Tuning a minibinder against a bacterial thymidine kinase

The starting design is a helical minibinder of 66 residues, and the model cannot say with any certainty how it sits on its target. That target is a bacterial thymidine kinase, the enzyme that phosphorylates thymidine.

The target sequence is: MAKLIFRYGAMSSSKTANALMVRYNYVEKGKKVVLLKPKCEDRDGAKIIKSRIGLEDPCEFAEDFLEQYKGEHYDCIIVDEVQFLSESVIDSLSDLVDEHNITVICYGLRTDFQNHLFPGAKRLMELADDIEQIKTICWCGERAHFNARILNGQMVTEGEQVQLGGNESYIALCRKHYKERIISDPNT

The binder starts as: GRSEKLLKFADFMYKEIRKRFPGIPDKDKSYLLLQELDEFVKAHENPTREEVDSFMERVVRKLRAQ

Structure prediction before any mutation:
């Protein structure tokens, strides 16, 4: 039975690499799969998804794919950066699951650096059959659920939810150290 | 290119750890491997055989600790 799956992780997690590995495994078995991303994510030469470890594959824009979809069969649709998709796009992806028996696996962030849900993540929390956190660990050893935005070695608490083209970096923290703004072990 | 080589390497490693640890859920193997691979790729542009062997031992050791 086809499923809508949401796999979320911190910015420093391996979520994009996992998405590309899932695609590779489907293709290796002769299955039909397509890789999608939001149209707003065009900084890597438009129709390409790159992981931090150098894995990359061509993709389509989710919005264009759905507009042009004519009932073709896929064994799986993989969507990266899903947090930037609108509610209506997420609903359309769920329709592919229900009406066309296509498993859709969505990768992305859950919350921004101020702990507010991204639109696509909110809708997936509402609709997904399976919701899964990719494990990431705070410097203290606890589970890290919070993406801290770092600029010039310091945690930033204000700014746009989406920061395109900046020099910010992100680290994953547990709630305690997020609130305390302690981004690394003070005793080292 | 490099992406193709990394995908083949990750797939080979995944299949090897899948054989050795059948009691661990496949998703946990995949997440651990790819997280360790991220660290490995950052540290090694052209890894030696010894560096690859050490990487495999590290992944195996962490899987045994679960």
């Amino acid at each position: 039975m086809a499923k809508l799956i949401f796999r979320y992780g911190a910015m420093s997690s391996s979520k994009t690499a996992n998405a590309l590995m899932v695609r590779y495994n489907y293709v290796e078995k002769g299955k039909k799969v397509v890789l999608l991303k939001p149209k707003c994510e065009d900084r890597d030469g438009a129709k390409i998804i790159k992981s931090r470890i150098g894995l990359e594959d061509p993709c389509e824009f989710a919005e264009d794919f759905l507009e042009q979809y004519k009932g073709e069969h896929y064994d799986c649709i993989i969507v990266d950066e899903v947090q930037f998709l609108s509610e209506s796009v997420i609903d359309s992806l769920s329709d592919l699951v229900d009406e066309h028996n296509i498993t859709v696996i969505c990768y992305g962030l859950r919350t921004d650096f101020q702990n507010h849900l991204f639109p696509g993540a909110k809708r997936l929390m509402e609709l997904a059959d399976d919701i899964e956190q990719i494990k990431t660990i705070c410097w203290c050893g606890e589970r890290a659920h919070f993406n801290a935005r770092i600029l010039n070695g310091q945690m930033v608490t204000e700014g746009e939810q989406v920061q395109l083209g900046g020099n910010e970096s992100y680290i994953a923290l547990c709630r305690k150290h997020y609130k305390e703004r302690i981004i690394s072990d003070p005793n080292t | 290119g490099r992406s193709e080589k990394l995908l083949k390497f990750a797939d080979f490693m995944y299949k090897e750890i899948r054989k050795r640890f059948p009691g661990i859920p496949d998703k946990d193997k995949s997440y651990l491997l790819l997280q360790e691979l991220d660290e490995f790729v950052k540290a090694h542009e052209n890894p030696t055989r010894e560096e690859v062997d050490s990487f495999m031992e590290r992944v195996v050791r962490k899987l045994r600790a679960q």

Every structure and every change in binding here is computed, with nothing measured in a lab. Each mutant is built on the template, meaning the best design so far, and compared with it. Swaps always refer to binder residues.

The first mutant, L34K/V41T/K42Y, is predicted to bind more weakly than the starting design. It makes two hydrophobic positions on helix 2 more polar and trades a lysine for an aromatic ring. Neither design has a dependable placement, so contacts cannot explain the result, and the swaps are dropped.

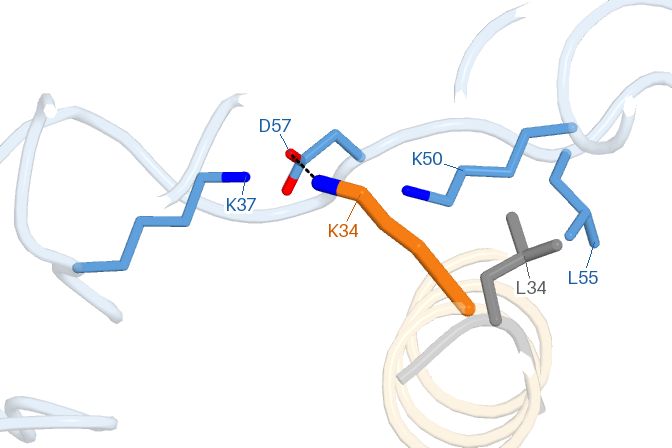
L34K near target K37, K50, L55 and D57, with the old binder laid onto the new pose; the old side chain is gray, the new one orange and the target residues blue. Each close-up shows one of several predicted models, with close polar atoms joined by dashes; the discussion ignores those that don't recur across predictions.

K27Y/Q35I/L37K is predicted to be deleterious. On helix 2, it removes a positive charge at 27, adds one at 37 and replaces an amide with a branched hydrocarbon at 35. The binding mode remains unresolved, and no single swap can be blamed. The template stays as it is.

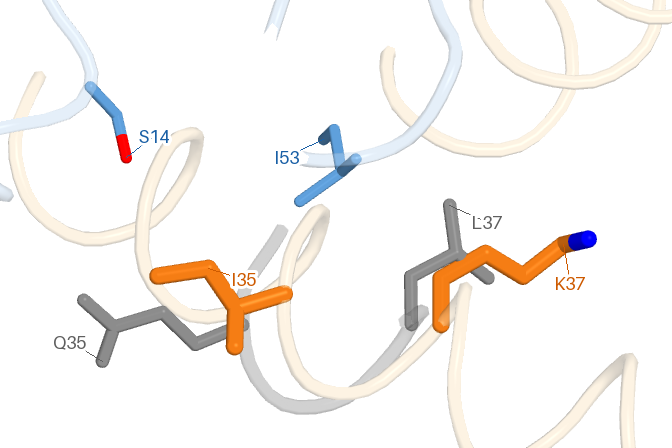
Q35I and L37K near target S14 and I53, with the old binder laid onto the new pose.

With K15Y, on helix 1, predicted binding weakens. A flexible, positively charged side chain gives way to a neutral ring. The charge may be useful here, but there are no trustworthy contacts to confirm that, and the lysine stays.

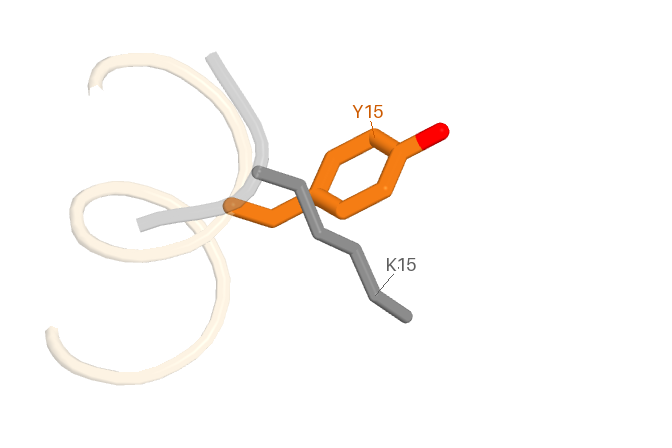
K15Y, with the old binder laid onto the new pose and no target residue close enough to draw.

The mutant K27A/Y31D/L37V is predicted to bind more weakly. All three side chains on helix 2 get smaller, and position 31 gains a negative charge. Less surface to bury is a possible cause, though only a guess without a settled structure. None of the swaps is kept.

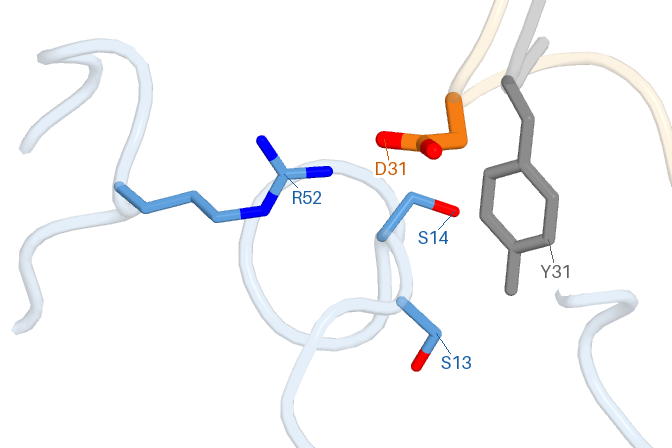
Y31D beside target S13, S14 and R52, with the old binder laid onto the new pose.

For A10E/D11R/K27T, the predicted effect is deleterious. Helix 1 gains an acid at 10 and reverses its charge at 11, while helix 2 loses a lysine. The binder's position is too uncertain to tell which partners those charges meet, and the mutant is set aside.

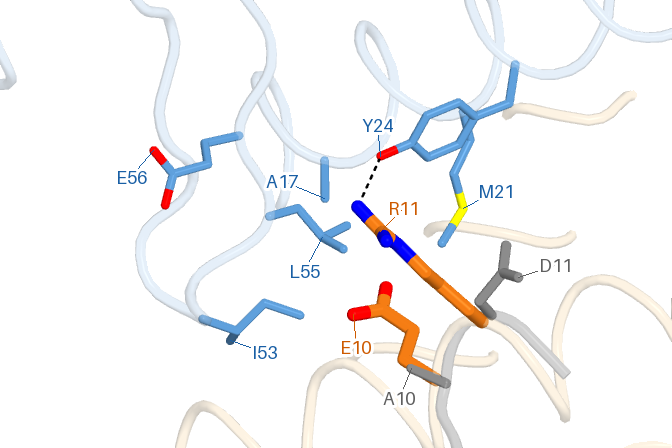
A10E and D11R near target A17, M21, Y24, I53, L55 and E56, with the old binder laid onto the new pose.

L7I/K15M/S30Y is expected to bind more weakly than the template. It moves the side-chain branch closer to the backbone at 7, removes the charge at 15 and puts a large ring at 30. No reliable contacts account for this, but a greasier binder is evidently not always a better one. The template is unchanged.

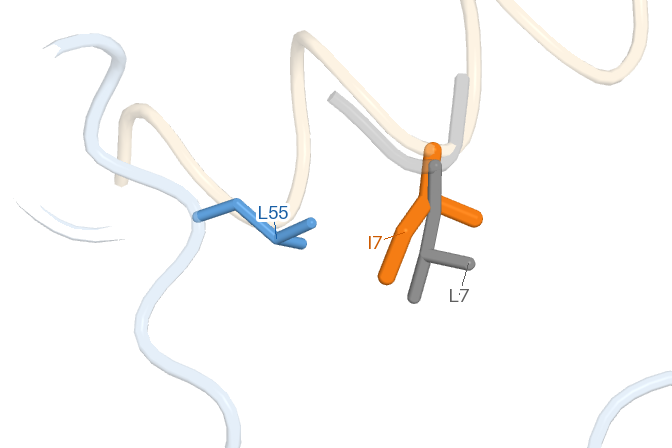
L7I next to target L55, with the old binder laid onto the new pose.

The single swap L37Y is predicted to be deleterious. Tyrosine is longer and flatter than leucine and ends in a polar hydroxyl. With the docking still unclear, size and polarity cannot be told apart as causes. Leucine remains at this spot on helix 2.

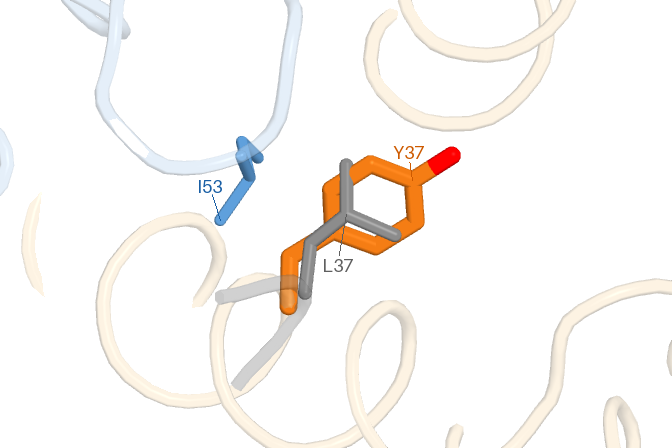
L37Y beside target I53.

A10F is predicted to be neutral. Growing a methyl group into a benzyl group is a big change for helix 1, yet it makes little difference and leaves the binder without a definite placement. The template keeps its alanine.

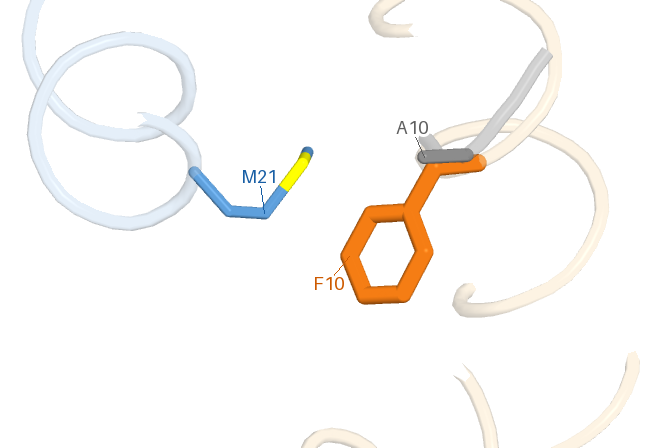
A10F beside target M21.

Y31L gives a mutant that is predicted to bind more weakly. This helix 2 position stays hydrophobic but loses its ring and hydroxyl. Leucine's shape may suit it less well, although neither structure is firm enough to show why. The swap is discarded.

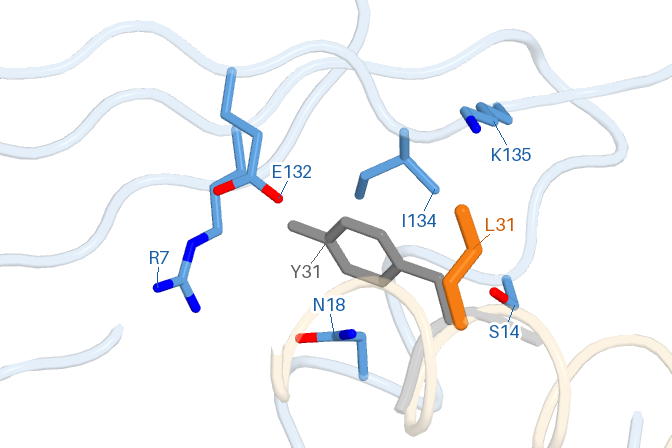
Y31L among target R7, S14, N18, E132, I134 and K135.

On helix 1, L7K is predicted to be deleterious. Burying a charge is costly, so the result would make sense if position 7 faces a nonpolar surface. That is an inference from chemistry, since the interface is still undefined. The starting design remains the template.

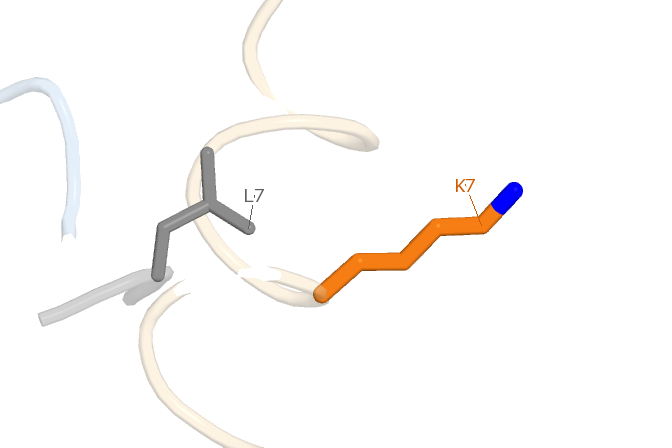
L7K, with the old binder laid onto the new pose and no target residue near enough to show.

L6Y weakens predicted binding. It puts a bulkier, partly polar ring in place of a leucine on helix 1. There are no dependable contacts before or after to explain the loss, and the leucine is retained.

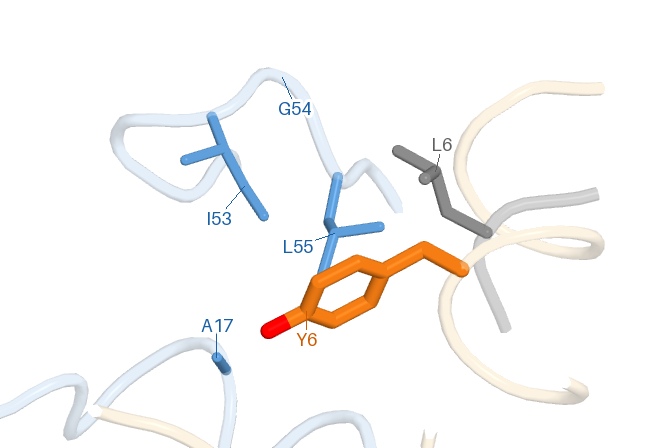
L6Y near target A17, I53, G54 and L55.

K27L is predicted to be beneficial. The binder now takes a well-defined position, with its L27 on helix 2 resting against target R7, E132 and I134. Two of those partners are charged, but arginine and glutamate both have hydrocarbon stems that a leucine can lie along. Removing a positive charge near target R7 may also help. Tyrosine, alanine and threonine removed that charge too, but each came with other swaps, so their own effects are unknown. This mutant becomes the template.

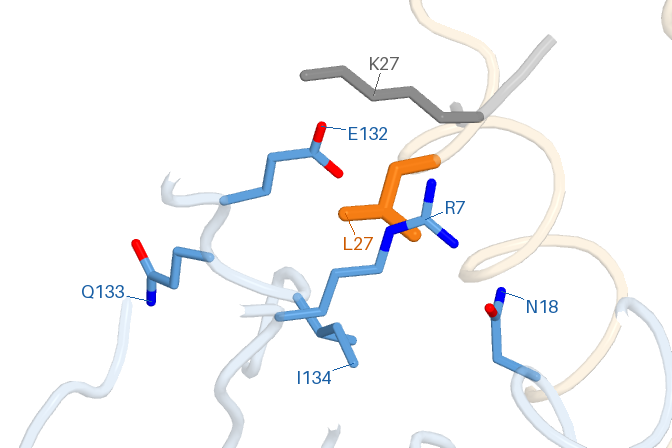
K27L with target R7, N18, E132, Q133 and I134.

The helix 2 mutant Y31Q/D38K/K42H is predicted to bind more tightly. Binder Y31 lies against target I134, K135 and T136, whereas Q31 keeps the I134 contact and hydrogen bonds to the backbone of K135. At 38, the lysine still touches target I53 and reaches the backbone of target S12 with a hydrogen bond, but it replaces a salt bridge to target R52 with a nearby like charge.

Meanwhile, K42H removes a positive charge close to that same arginine, and the histidine finds no steady partner. Elsewhere, binder D28 gains a salt bridge to target K135. With gains and losses mixed together, no one swap can take the credit. All three enter the template.

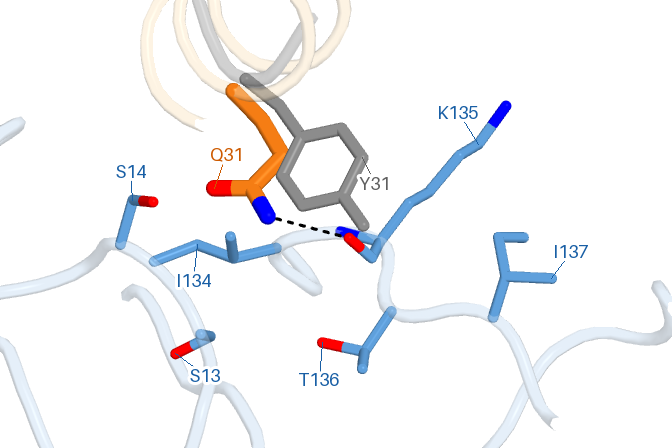
Y31Q with target S13, S14, I134, K135, T136 and I137.

With L7F, the binder is predicted to bind more tightly. Its leucine on helix 1 already sits in a hydrophobic patch made of target L20, M21, Y24 and L55. Phenylalanine keeps these neighbors and extends to target D57. Binder L6 also picks up target G54, while binder Y14 and L34 lose touch with target M21. The ring probably fills the patch more fully, a reading that also fits the setbacks with lysine and, less directly, the mutant containing isoleucine. F7 is carried forward.

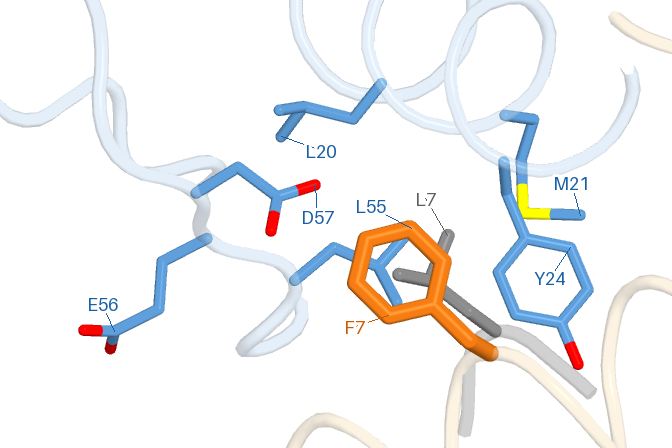
L7F with target L20, M21, Y24, L55, E56 and D57.

Q31F is predicted to be deleterious. The glutamine hydrogen bonds to the backbone of target S14 and K135 and touches I134. Phenylalanine spreads across target S14, K15, N18 and I134, but its ring cannot make those bonds. Binder L34 regains target M21, while binder L27 loses target I134 and binder Q35 loses its hydrogen bond to target S14. In this setting, the extra packing apparently fails to repay what is lost, and the template keeps Q31.

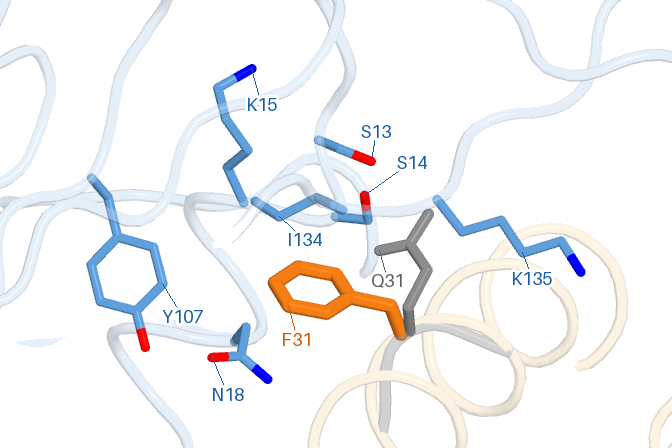
Q31F with target S13, S14, K15, N18, Y107, I134 and K135.

S3T/K15Y/K38V is predicted to bind far more weakly. In the template, binder S3 hydrogen bonds to the backbone of target E56, binder K15 forms a salt bridge with target E28, and binder K38 meets target S12 and I53. The mutant no longer has a reliable placement at all. Tyrosine cannot replace the salt bridge, and K15Y was unfavorable alone in the starting design, so it may contribute, but the size of this drop cannot be pinned on it. The swaps are dropped.

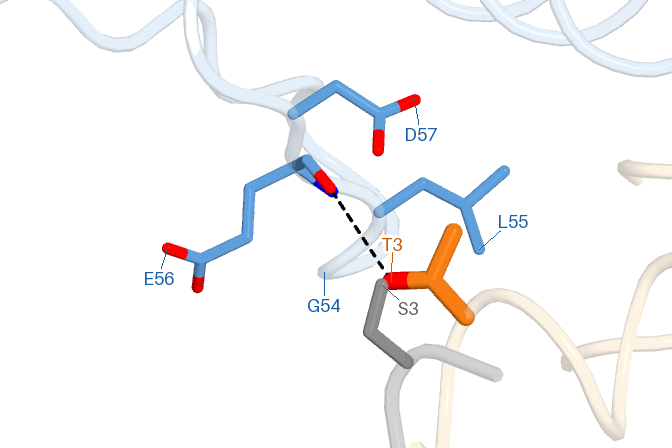
S3T near target G54, L55, E56 and D57.

The predicted effect of S30N/L34H/L37I is strongly deleterious. All three template residues face the target from helix 2: S30 hydrogen bonds to target N18, L34 leans on target A17 and N18, and L37 meets target I53. After the swaps, the binding mode becomes uncertain. A polar histidine may be a poor substitute for leucine, and beta-branched isoleucine is less comfortable in a helix, but these effects are not separated. The template stands.

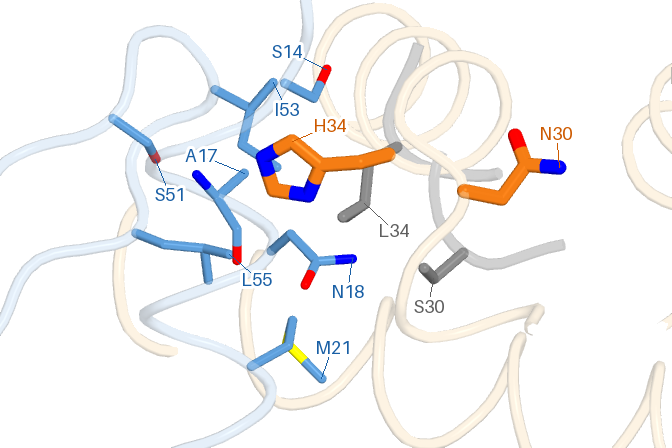
L34H and S30N near target S14, A17, N18, M21 and I53, with the mutant laid onto the earlier design's pose.

S30E/Q31F/K38D is predicted to be beneficial. Binder E30 hydrogen bonds to target N18, as the serine did. F31 again exchanges backbone hydrogen bonds for packing, here against target S14, N18 and I134. The restored D38 gives up the bond to target S12, keeps I53 and forms a salt bridge with R52. On helix 1, binder D11 gains a hydrogen bond to target N25, and binder Y14 bonds to target N18 and returns to M21. As before, binder L27 loses target I134 and binder Q35 loses its bond to target S14.

Q31F alone was unfavorable on this very template, so its companions make the difference. Pairing an acid with target R52 is a plausible reason, though the roles of E30 and D38 are not isolated. All three swaps are kept.

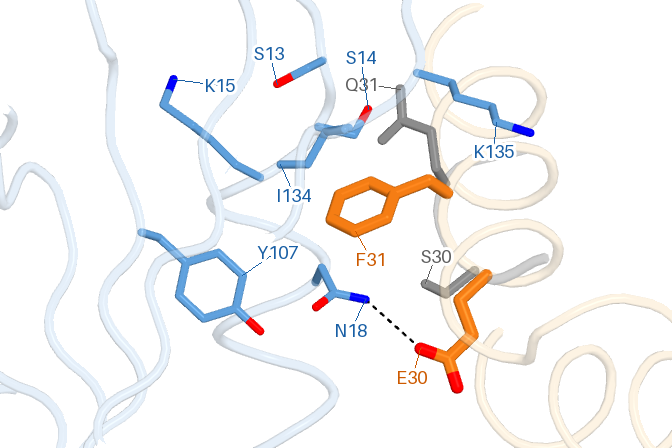
Q31F and S30E with target S13, S14, K15, N18, Y107, I134 and K135.

That mutant is the best design overall. It has a confidently modelled interface and is predicted to bind far more tightly than the start. Its net changes are L7F/K27L/S30E/Y31F/K42H, since position 38 ends where it began.

The final sequence is: GRSEKLFKFADFMYKEIRKRFPGIPDLDKEFLLLQELDEFVHAHENPTREEVDSFMERVVRKLRAQ

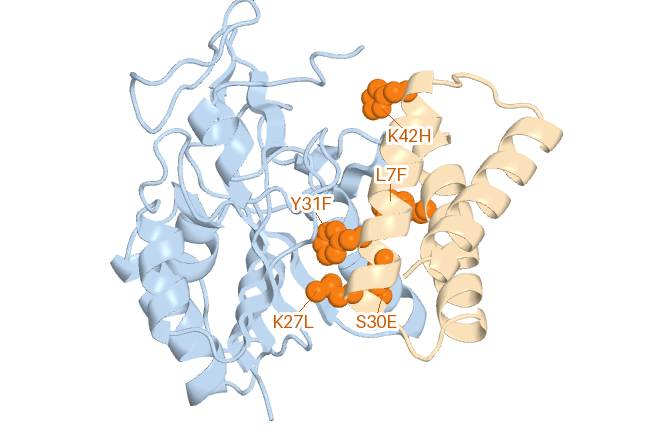
The whole final complex, with the target pale blue, the binder pale orange and the side chains that differ from the start as orange spheres.

For this target, the predictions favor two helices that present hydrophobic side chains bordered by polar partners. On helix 1, they favor phenylalanine at 7 for the patch of target L20, M21, Y24 and L55, with leucine at 6 against target I53, G54 and L55. Alanine is enough at 10. Around these, binder S3, D11 and Y14 offer hydrogen bonds to target E56, N25 and N18 respectively, and a positive charge at 15 pairs with target E28.

On helix 2, the clearest preference is leucine at 27, beside target R7 and E132. Binder L34 covers target A17 and N18, binder L37 and V41 meet target I53, and binder Q35 bonds to the backbone of target S13 and K135. The favored design meets target R52 with an acid at 38 and histidine at 42, and target N18 with glutamate at 30, though these choices were only tested in groups. Phenylalanine at 31 is supported only alongside E30 and D38; without them, glutamine does better.

The predictions argue against lysine at binder positions 7 or 27, tyrosine at 6, 15 or 37, and sets of swaps that put polar or charged side chains in place of the leucines at 34 and 37.